Scientist: A phenylalanine lies on the face of the target's beta sheet, with a cluster of lysines and arginines nearby. The protein is the ribonuclease P protein component from Mariniphaga, possibly just one domain of it.

The target sequence is MDKLFSEGETFLFYPLKVVHTEISFQEPFLAKVGFAVSKKLFKRAVRRNLIKRRMREAYRLNKHLLTPDELSTKKAIFFIYVSKEVLSFKTIEKAMKKSLSSLAESINSVP

The starting design, a 63-residue minibinder, is SKEAERVFNKAMRDAAPVFFDIIDSDLSKKEKQKRIHKRLKEMQKNAEKQGYNIDFPQYDFDV

Computed backbone of the complex, before any changes:
């Protein structure tokens, strides 16, 4: 399943599901970004914290693909981890890069 | 089940502002998670009322 499916304001680049929407706030230069891990899939906090840390680091290193000045600063973005496995940073980062590139392309294609 | 996936995605998009309001608040981490849990439970109940068997997992959020 190399080809990723995108429908509306949601992207899936395994192991990441990306949910984004426009929100109202007065800070025009920052998107709000969150990272979510299921307590049902990972009952131990140590594993959930590791996965969240990997997602946050992957975002931090690659957030330049999605700049606030060129993109709507009124976006809320959730990265939802959908794998049952604790995947490597490299695997998570690869998906993060694809997610951010696709999100940037989607935003820029709006007139 | 394609329709169920769209219902899940829409509910998560609609909830995103509420989740960020909770995350950005001055509440303790425990209280933030409790409020997010309550909202996810409400979303679960609403989906069931619409006839969908959709799981809204209890998420551990971080920013």
């Amino acid at each position: 399943m190399d080809k990723l499916f995108s429908e509306g304001e949601t992207f899936l680049f395994y192991p990441l599901k990306v949910v984004h929407t426009e929100i109202s706030f007065q800070e025009p230069f920052l998107a709000k970004v969150g990272f979510a891990v299921s307590k049902k899939l990972f009952k131990r906090a140590v594993r959930r914290n590791l996965i969240k840390r990997r997602m946050r680091e992957a975002y931090r290193l690659n957030k330049h693909l999605l700049t606030p000045d060129e993109l709507s600063t009124k976006k809320a973005i959730f990265f939802i981890y959908v794998s049952k496995e604790v995947l490597s940073f490299k695997t998570i980062e690869k998906a993060m890069k694809k997610s951010l590139s696709s999100l940037a392309e989607s935003i820029n294609s709006v007139p | 089940s394609k329709e169920a996936e769209r219902v899940f995605n829409k509910a998560m998009r609609d909830a995103a502002p509420v989740f960020f309001d909770i995350i950005d608040s001055d509440l303790s981490k425990k209280e933030k998670q409790k409020r997010i849990h309550k909202r996810l439970k409400e979303m679960q109940k609403n989906a069931e009322k619409q006839g969908y068997n959709i799981d809204f997992p209890q998420y551990d959020f971080d920013v």

How do they fit together?

Colleague: All the structures and binding outcomes here come from computation, and none from measurement. That phenylalanine is target Phe78. The binder's first helix lies across it, while a short binder strand pairs with the target's backbone at Phe35 and Val37. Each round is compared with the parent, the best design so far.

Scientist: What does F61D do, in the binder's strand?

Colleague: The modelled interaction gets weaker, and the replacement is dropped. Phe61 rests on target Ala36 and Phe78. Aspartate instead forms a salt bridge with target Arg56, and the pose shifts, losing a backbone hydrogen bond to target Lys39. The new charge pair apparently cannot make up for the nonpolar contact.

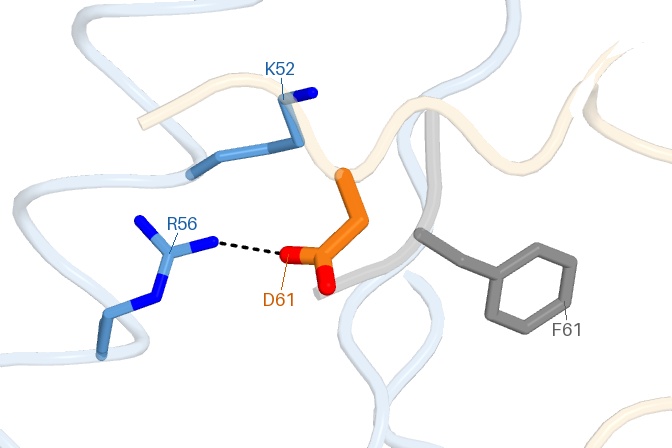
F61D near target Lys52 and Arg56, with the old binder laid onto the new pose, the old side chain gray, the new one orange and target residues blue. Dashes in these pictures mark polar contacts in a single prediction; the text counts only contacts that most of the models share.

Scientist: And F20Q in the first helix, together with F61H?

Colleague: That scores far below the parent, with no reliable placement of the binder. Phe20 normally covers target Lys32, Val33, Gly34, Ala76 and Phe78. Both replacements put polar groups against a largely nonpolar surface, a plausible cause, though their shares cannot be separated.

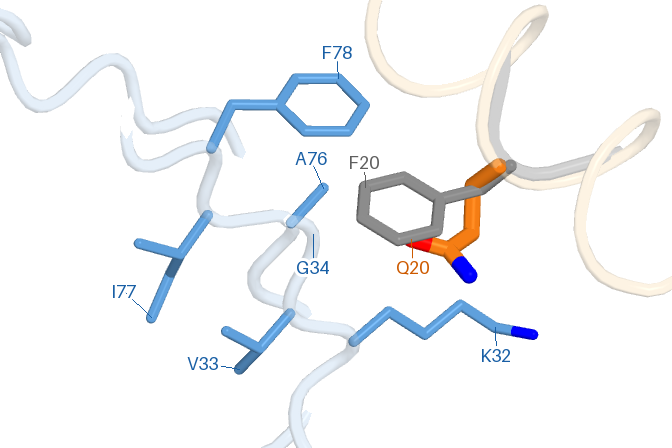
F20Q, with the variant laid onto the earlier pose, beside target Lys32, Val33, Gly34, Ala76, Ile77 and Phe78.

Scientist: What about R6H, early in that helix?

Colleague: It scores about level, so the parent stays. Arg6 has a salt bridge with target Glu7, whereas histidine finds no lasting partner. That bridge seems dispensable.

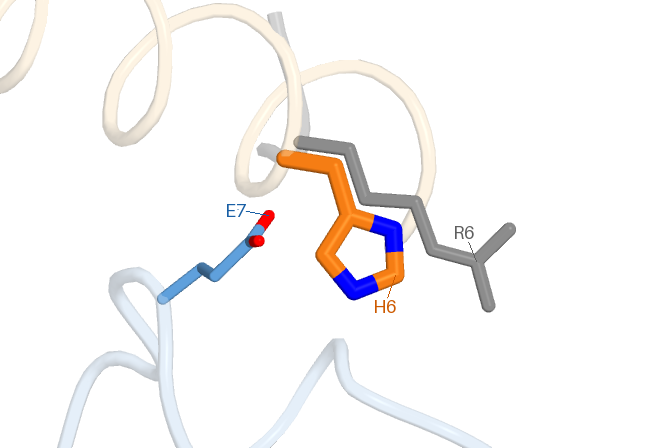
R6H beside target Glu7.

Scientist: Next come N9D in the first helix and E48K in the second.

Colleague: The modelled interaction gets stronger, and this becomes the parent. Binder residue 9 still leans on target Thr10, but its hydrogen bond to target Lys17 becomes a salt bridge. Binder residue 48 has no steady target contact in either form. The charge pair is the visible difference, but this round alone cannot assign the credit.

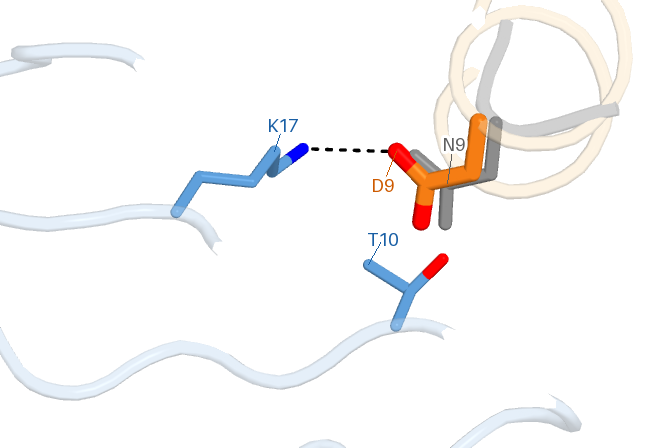
N9D with target Thr10 and Lys17.

Scientist: How does A4N fare, near the binder's amino terminus?

Colleague: The score is essentially unchanged, and Ala4 stays. Neither side chain engages the target, and the small rearrangements elsewhere have no evident net effect.

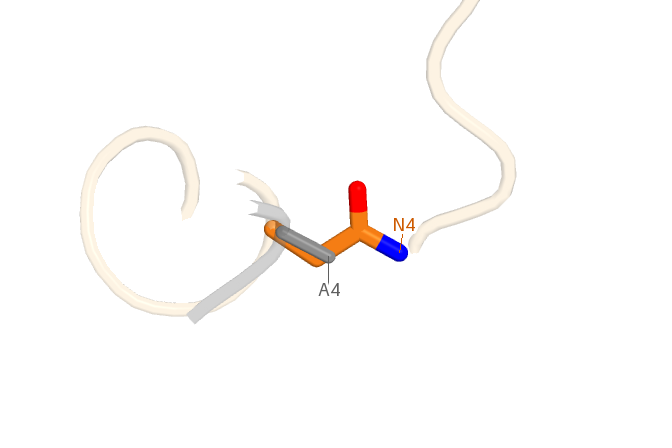
A4N, with no target residue close enough to draw.

Scientist: What happens with Y59R, in the strand?

Colleague: The modelled interaction gets much weaker, and no dependable pose emerges. The parent's Tyr59 lies against target Ala36, Val37, Ser38 and Ile80. Arginine brings positive charge to an uncharged patch close to target Lys39 and Lys40, which probably suits it poorly.

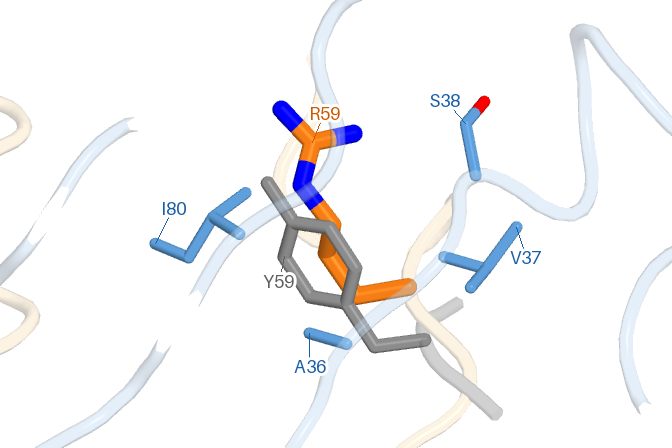
Y59R by target Ala36, Val37, Ser38 and Ile80.

Scientist: And its neighbor, with D60F?

Colleague: This falls far below the parent. Asp60 forms salt bridges with target Arg48 and Lys52, touches Lys39, and makes a backbone hydrogen bond with Val37. Phenylalanine retains only a contact with Lys52. The likely lesson is that this basic cluster needs a negative partner, which may also hold the strand pairing in place.

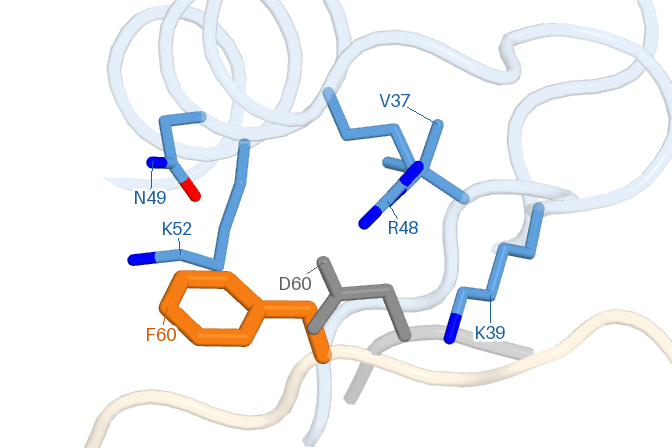
D60F among target Val37, Lys39, Arg48, Asn49 and Lys52.

Scientist: Back in the first helix, what does R13Q give?

Colleague: A score much like the parent's, so it is not kept. Arg13 touches target Glu9 and Val19 and hydrogen bonds to Thr10. Glutamine keeps the Val19 contact and bonds to the target backbone at Gly8 and Glu9. One set of polar contacts seems as serviceable as the other.

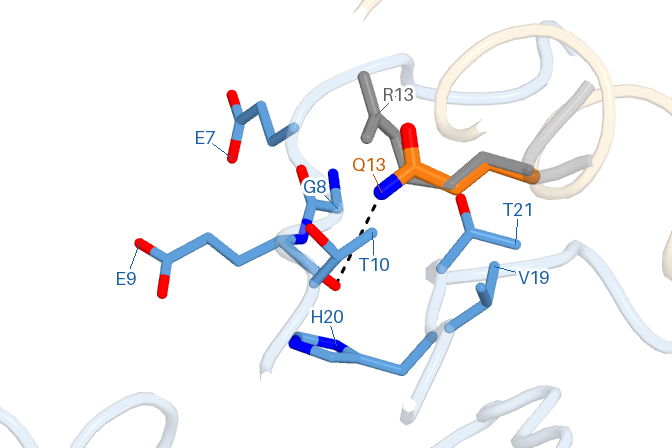
R13Q near target Glu7, Gly8, Glu9, Thr10, Val19, His20 and Thr21.

Scientist: Suppose D9N is combined with R39F, in the second helix.

Colleague: The pair scores below the parent. Asn9 hydrogen bonds to target Thr10 and Lys17, but the salt bridge is gone. Binder residue 39 stays clear of the target either way. The lost charge could matter, as could a greasy side chain replacing arginine.

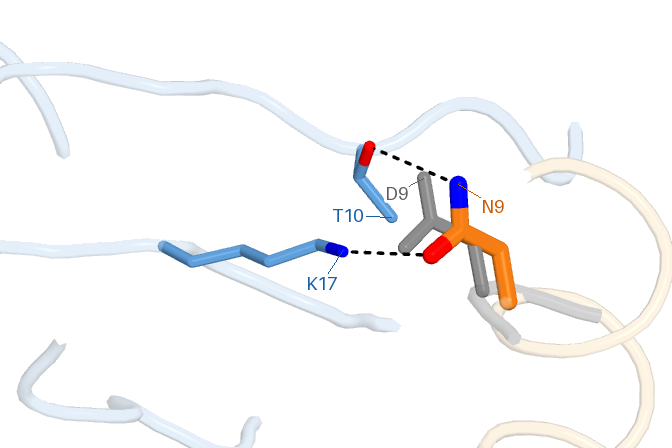
D9N beside target Thr10 and Lys17.

Scientist: What about Q58A, in the loop before the strand, along with D60F?

Colleague: The modelled interaction is far weaker. Gln58 rests against target Lys39 and shares a backbone hydrogen bond with it, while alanine only grazes that stretch. Phe60 again gives up the salt bridges to target Arg48 and Lys52. Since D60F is so costly alone, this says little about Q58A.

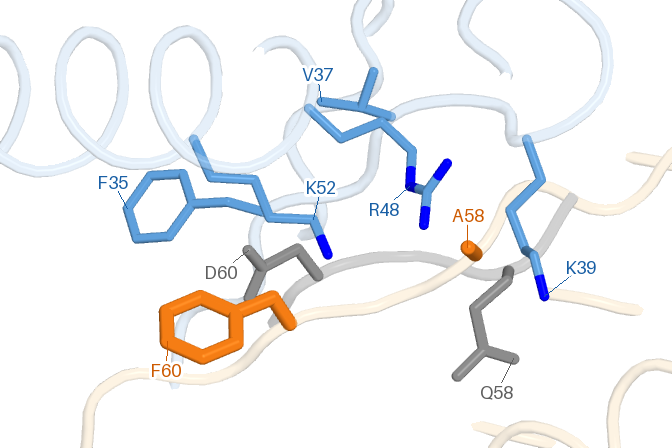
D60F and Q58A, with the old binder laid onto the new pose, near target Phe35, Val37, Lys39, Arg48 and Lys52.

Scientist: How do M12D in the first helix and Y59F in the strand turn out?

Colleague: They score far below the parent, and the binder's position becomes uncertain. Met12 sits against target Val19, so aspartate would put a charge on a nonpolar surface. Y59F removes just a hydroxyl from the ring beside target Ala36 and Ile80. Chemistry makes M12D the likelier cause, but neither is tested alone.

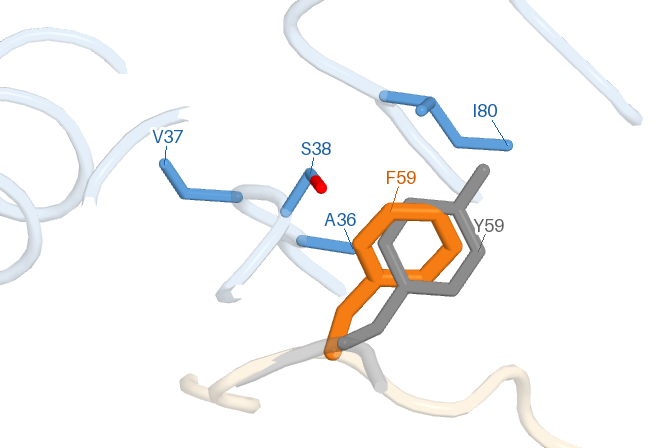
Y59F with target Ala36, Val37, Ser38 and Ile80.

Scientist: And D9T by itself?

Colleague: It comes out about even, and Asp9 stays. Threonine hydrogen bonds to target Thr10 and has no salt bridge with Lys17. Meanwhile binder Phe8 gains contact with target Ile80, and binder Met12 leaves target Val19. A negative charge is evidently not the only workable option here.

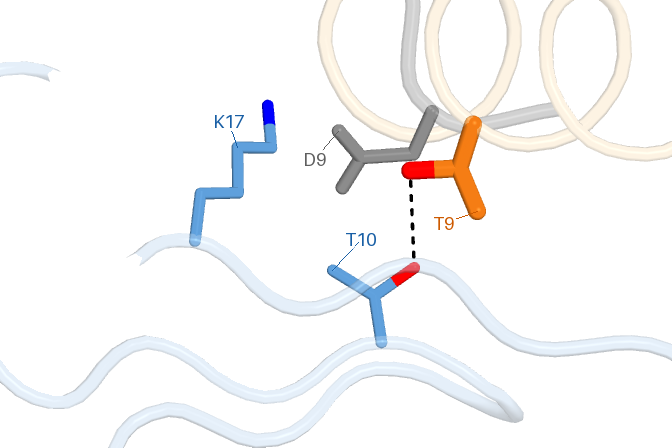
D9T next to target Thr10 and Lys17.

Scientist: What do K2Y and E5S do at the start of the helix?

Colleague: The modelled interaction holds steady, and neither is adopted. Binder residue 2 has no lasting target contact, and residue 5 only brushes target Lys17 as either glutamate or serine. This end of the helix looks tolerant.

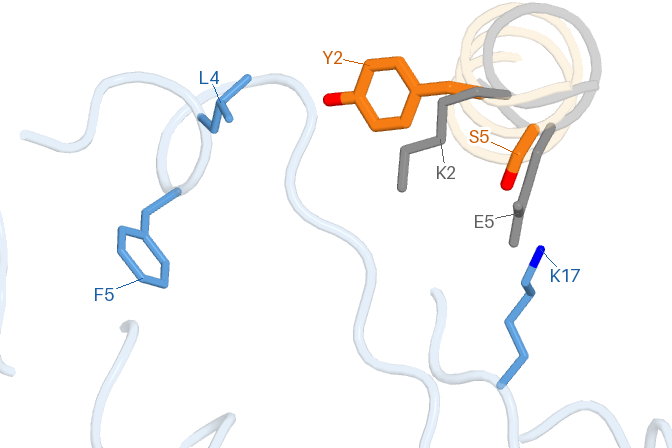
K2Y and E5S near target Leu4, Phe5 and Lys17.

Scientist: Further along that helix, what about F19L?

Colleague: It scores above the parent and takes its place. Leucine rests on target Phe78, as the phenylalanine does. Around it, binder Met12 moves from target Val19 to Phe78, Phe8 reaches target Ile80, and Asp9 adds a hydrogen bond to target Thr10. A smaller, still nonpolar side chain may let the helix settle better, although similar shifts appear in variants that gain nothing.

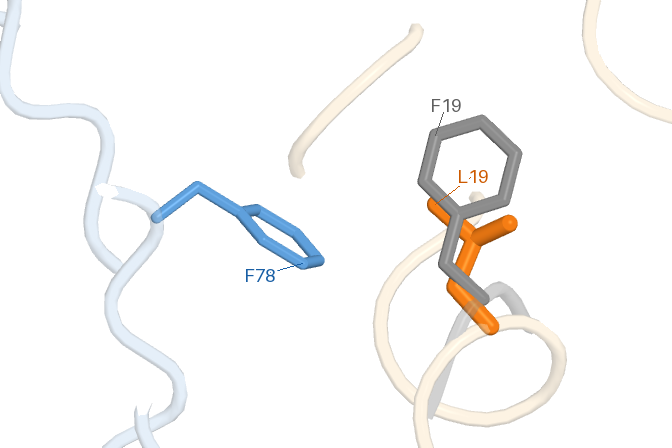
F19L against target Phe78.

Scientist: Then E5D and L19H together, both in that helix?

Colleague: The modelled interaction weakens sharply. Asp5 loses the faint contact with target Lys17. His19 still touches target Phe78, but binder Met12 no longer does, and binder Phe61 and Asp62 lose contacts with target Lys52 and Phe35, respectively. A polar ring in the nonpolar cluster is a reasonable suspect, though aspartate, a poor helix former, could contribute.

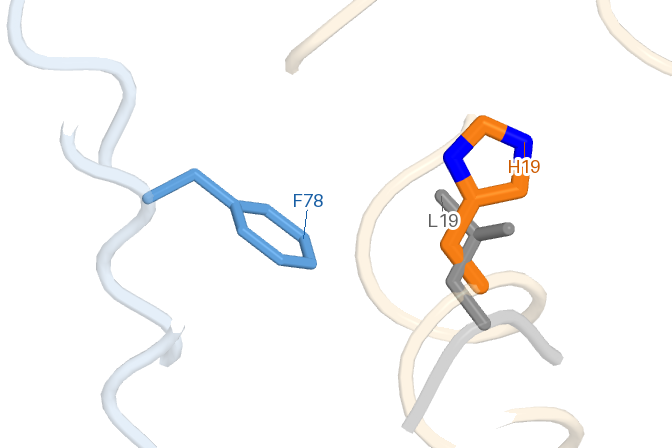
L19H beside target Phe78.

Scientist: What does D9N do alone?

Colleague: It scores below the parent. The salt bridge to target Lys17 becomes a hydrogen bond, and the hydrogen bond to target Thr10 disappears. This isolates a preference for aspartate over asparagine and supports a role for N9D in the earlier gain. Charge cannot be the whole story, since neutral threonine keeps pace with aspartate, and the contacts don't fully explain that difference.

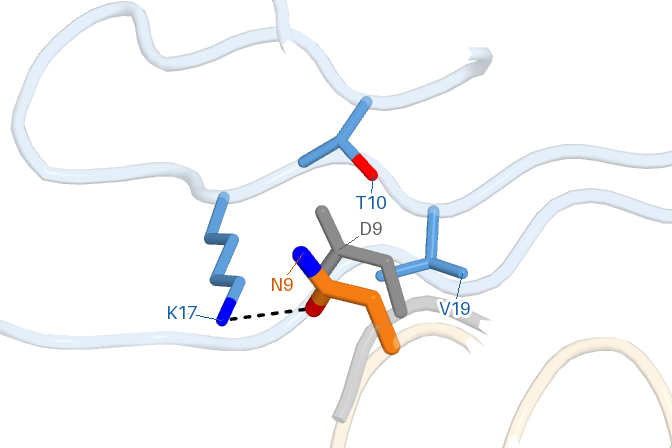
D9N with target Thr10, Lys17 and Val19.

Scientist: Returning to the strand, how does Y59L fare?

Colleague: The modelled interaction gets stronger, making this the new parent. Tyr59 lies against target Ala36, Ser38 and Ile80, whereas leucine only skims Val37, Lys39 and Ile80. The contacts don't account for the gain. Perhaps a smaller uncharged residue makes it easier to seat the strand.

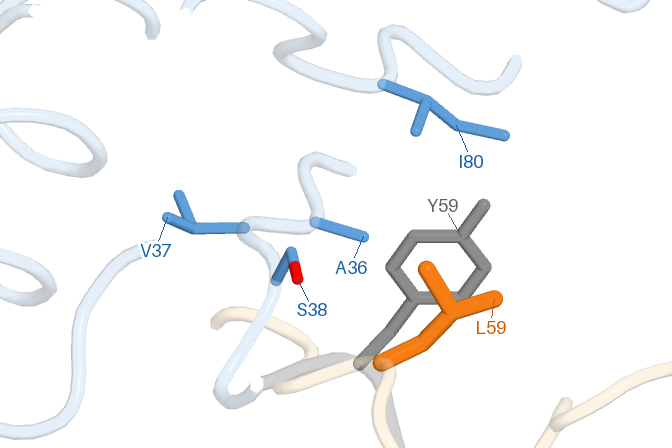
Y59L near target Ala36, Val37, Ser38 and Ile80.

Scientist: And F61W?

Colleague: It scores about the same, so Phe61 remains. Tryptophan keeps the contacts with target Ala36 and Phe78 and spreads to Gly34, Phe35 and Ile80, though the backbone hydrogen bond involving target Lys52 is absent. There seems to be room for a larger ring, without any predicted benefit.

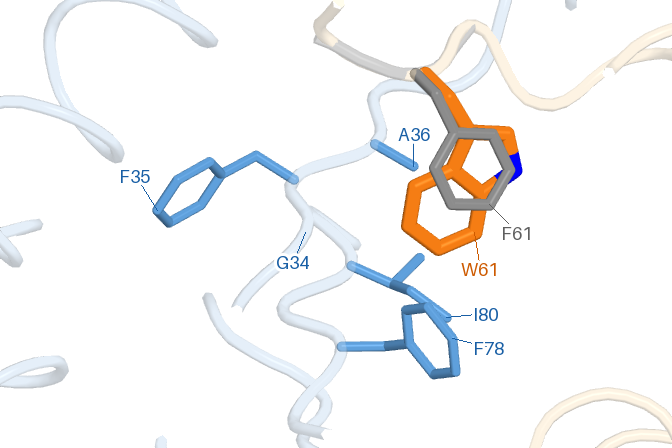
F61W over target Gly34, Phe35, Ala36, Phe78 and Ile80.

Scientist: What does F61D do in this parent?

Colleague: The modelled interaction gets much weaker. Aspartate gives up target Ala36 and Phe78 and this time finds no steady partner. Its neighbors loosen too, with binder Asp60 losing close packing against target Lys52, and binder Asp62 against target Phe35. The aromatic ring appears to steady the strand around it.

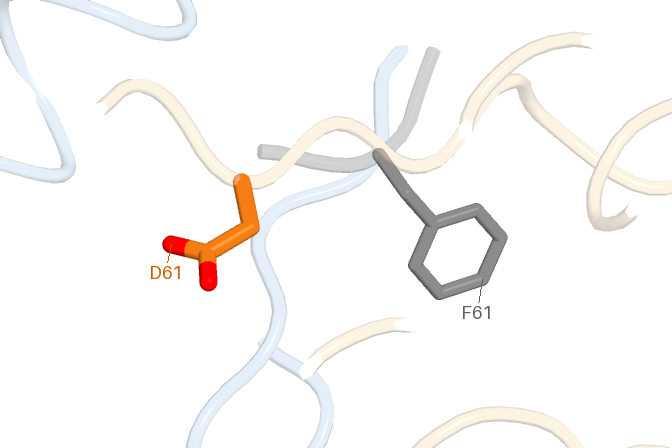
F61D, with the old binder laid onto the new pose and no target residue close enough to draw.

Scientist: So which design is best overall?

Colleague: The one carrying N9D, E48K, F19L and Y59L. It scores far above the starting design, and its interface is predicted with confidence.

Its sequence is SKEAERVFDKAMRDAAPVLFDIIDSDLSKKEKQKRIHKRLKEMQKNAKKQGYNIDFPQLDFDV

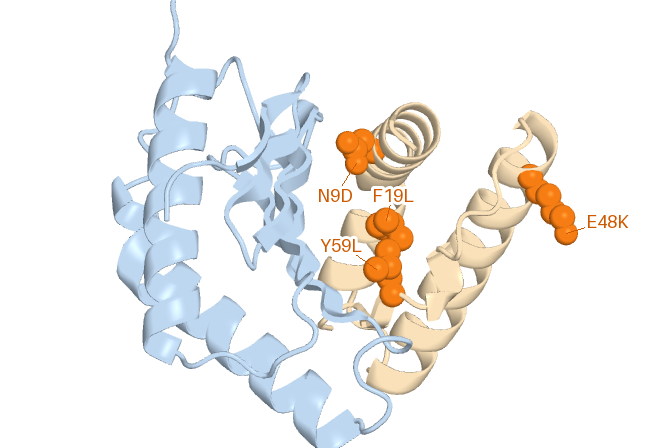
The whole final complex, with the target pale blue, the binder pale orange and side chains that differ from the start as orange spheres.

Scientist: What does this target want from a binder?

Colleague: The predictions favor a nonpolar cluster around target Phe78, supplied by binder Met12, Ala16, Leu19, Phe20 and Phe61. Leucine is preferred to phenylalanine at 19, and either phenylalanine or tryptophan serves at 61.

They also favor a strand paired with the target's backbone, with acidic side chains facing its basic residues. Binder Asp60 meets target Arg48 and Lys52, and binder Asp62 meets target Arg56, although Asp62 is never varied. Leucine does best among the residues tried at binder position 59. At position 9, near target Thr10 and Lys17, aspartate or threonine is favored over asparagine. Binder positions 2, 4, 5, 6 and 13 tolerate some change.

The predictions argue against aspartate at 61, arginine at 59 and trading the charge at 60 for a ring. Polar replacements at 12, 19 and 20 also look risky, though that evidence comes only from paired changes. Above all, they favor keeping the surface over target Phe78 nonpolar and placing negative charge where the target's basic side chains can reach it.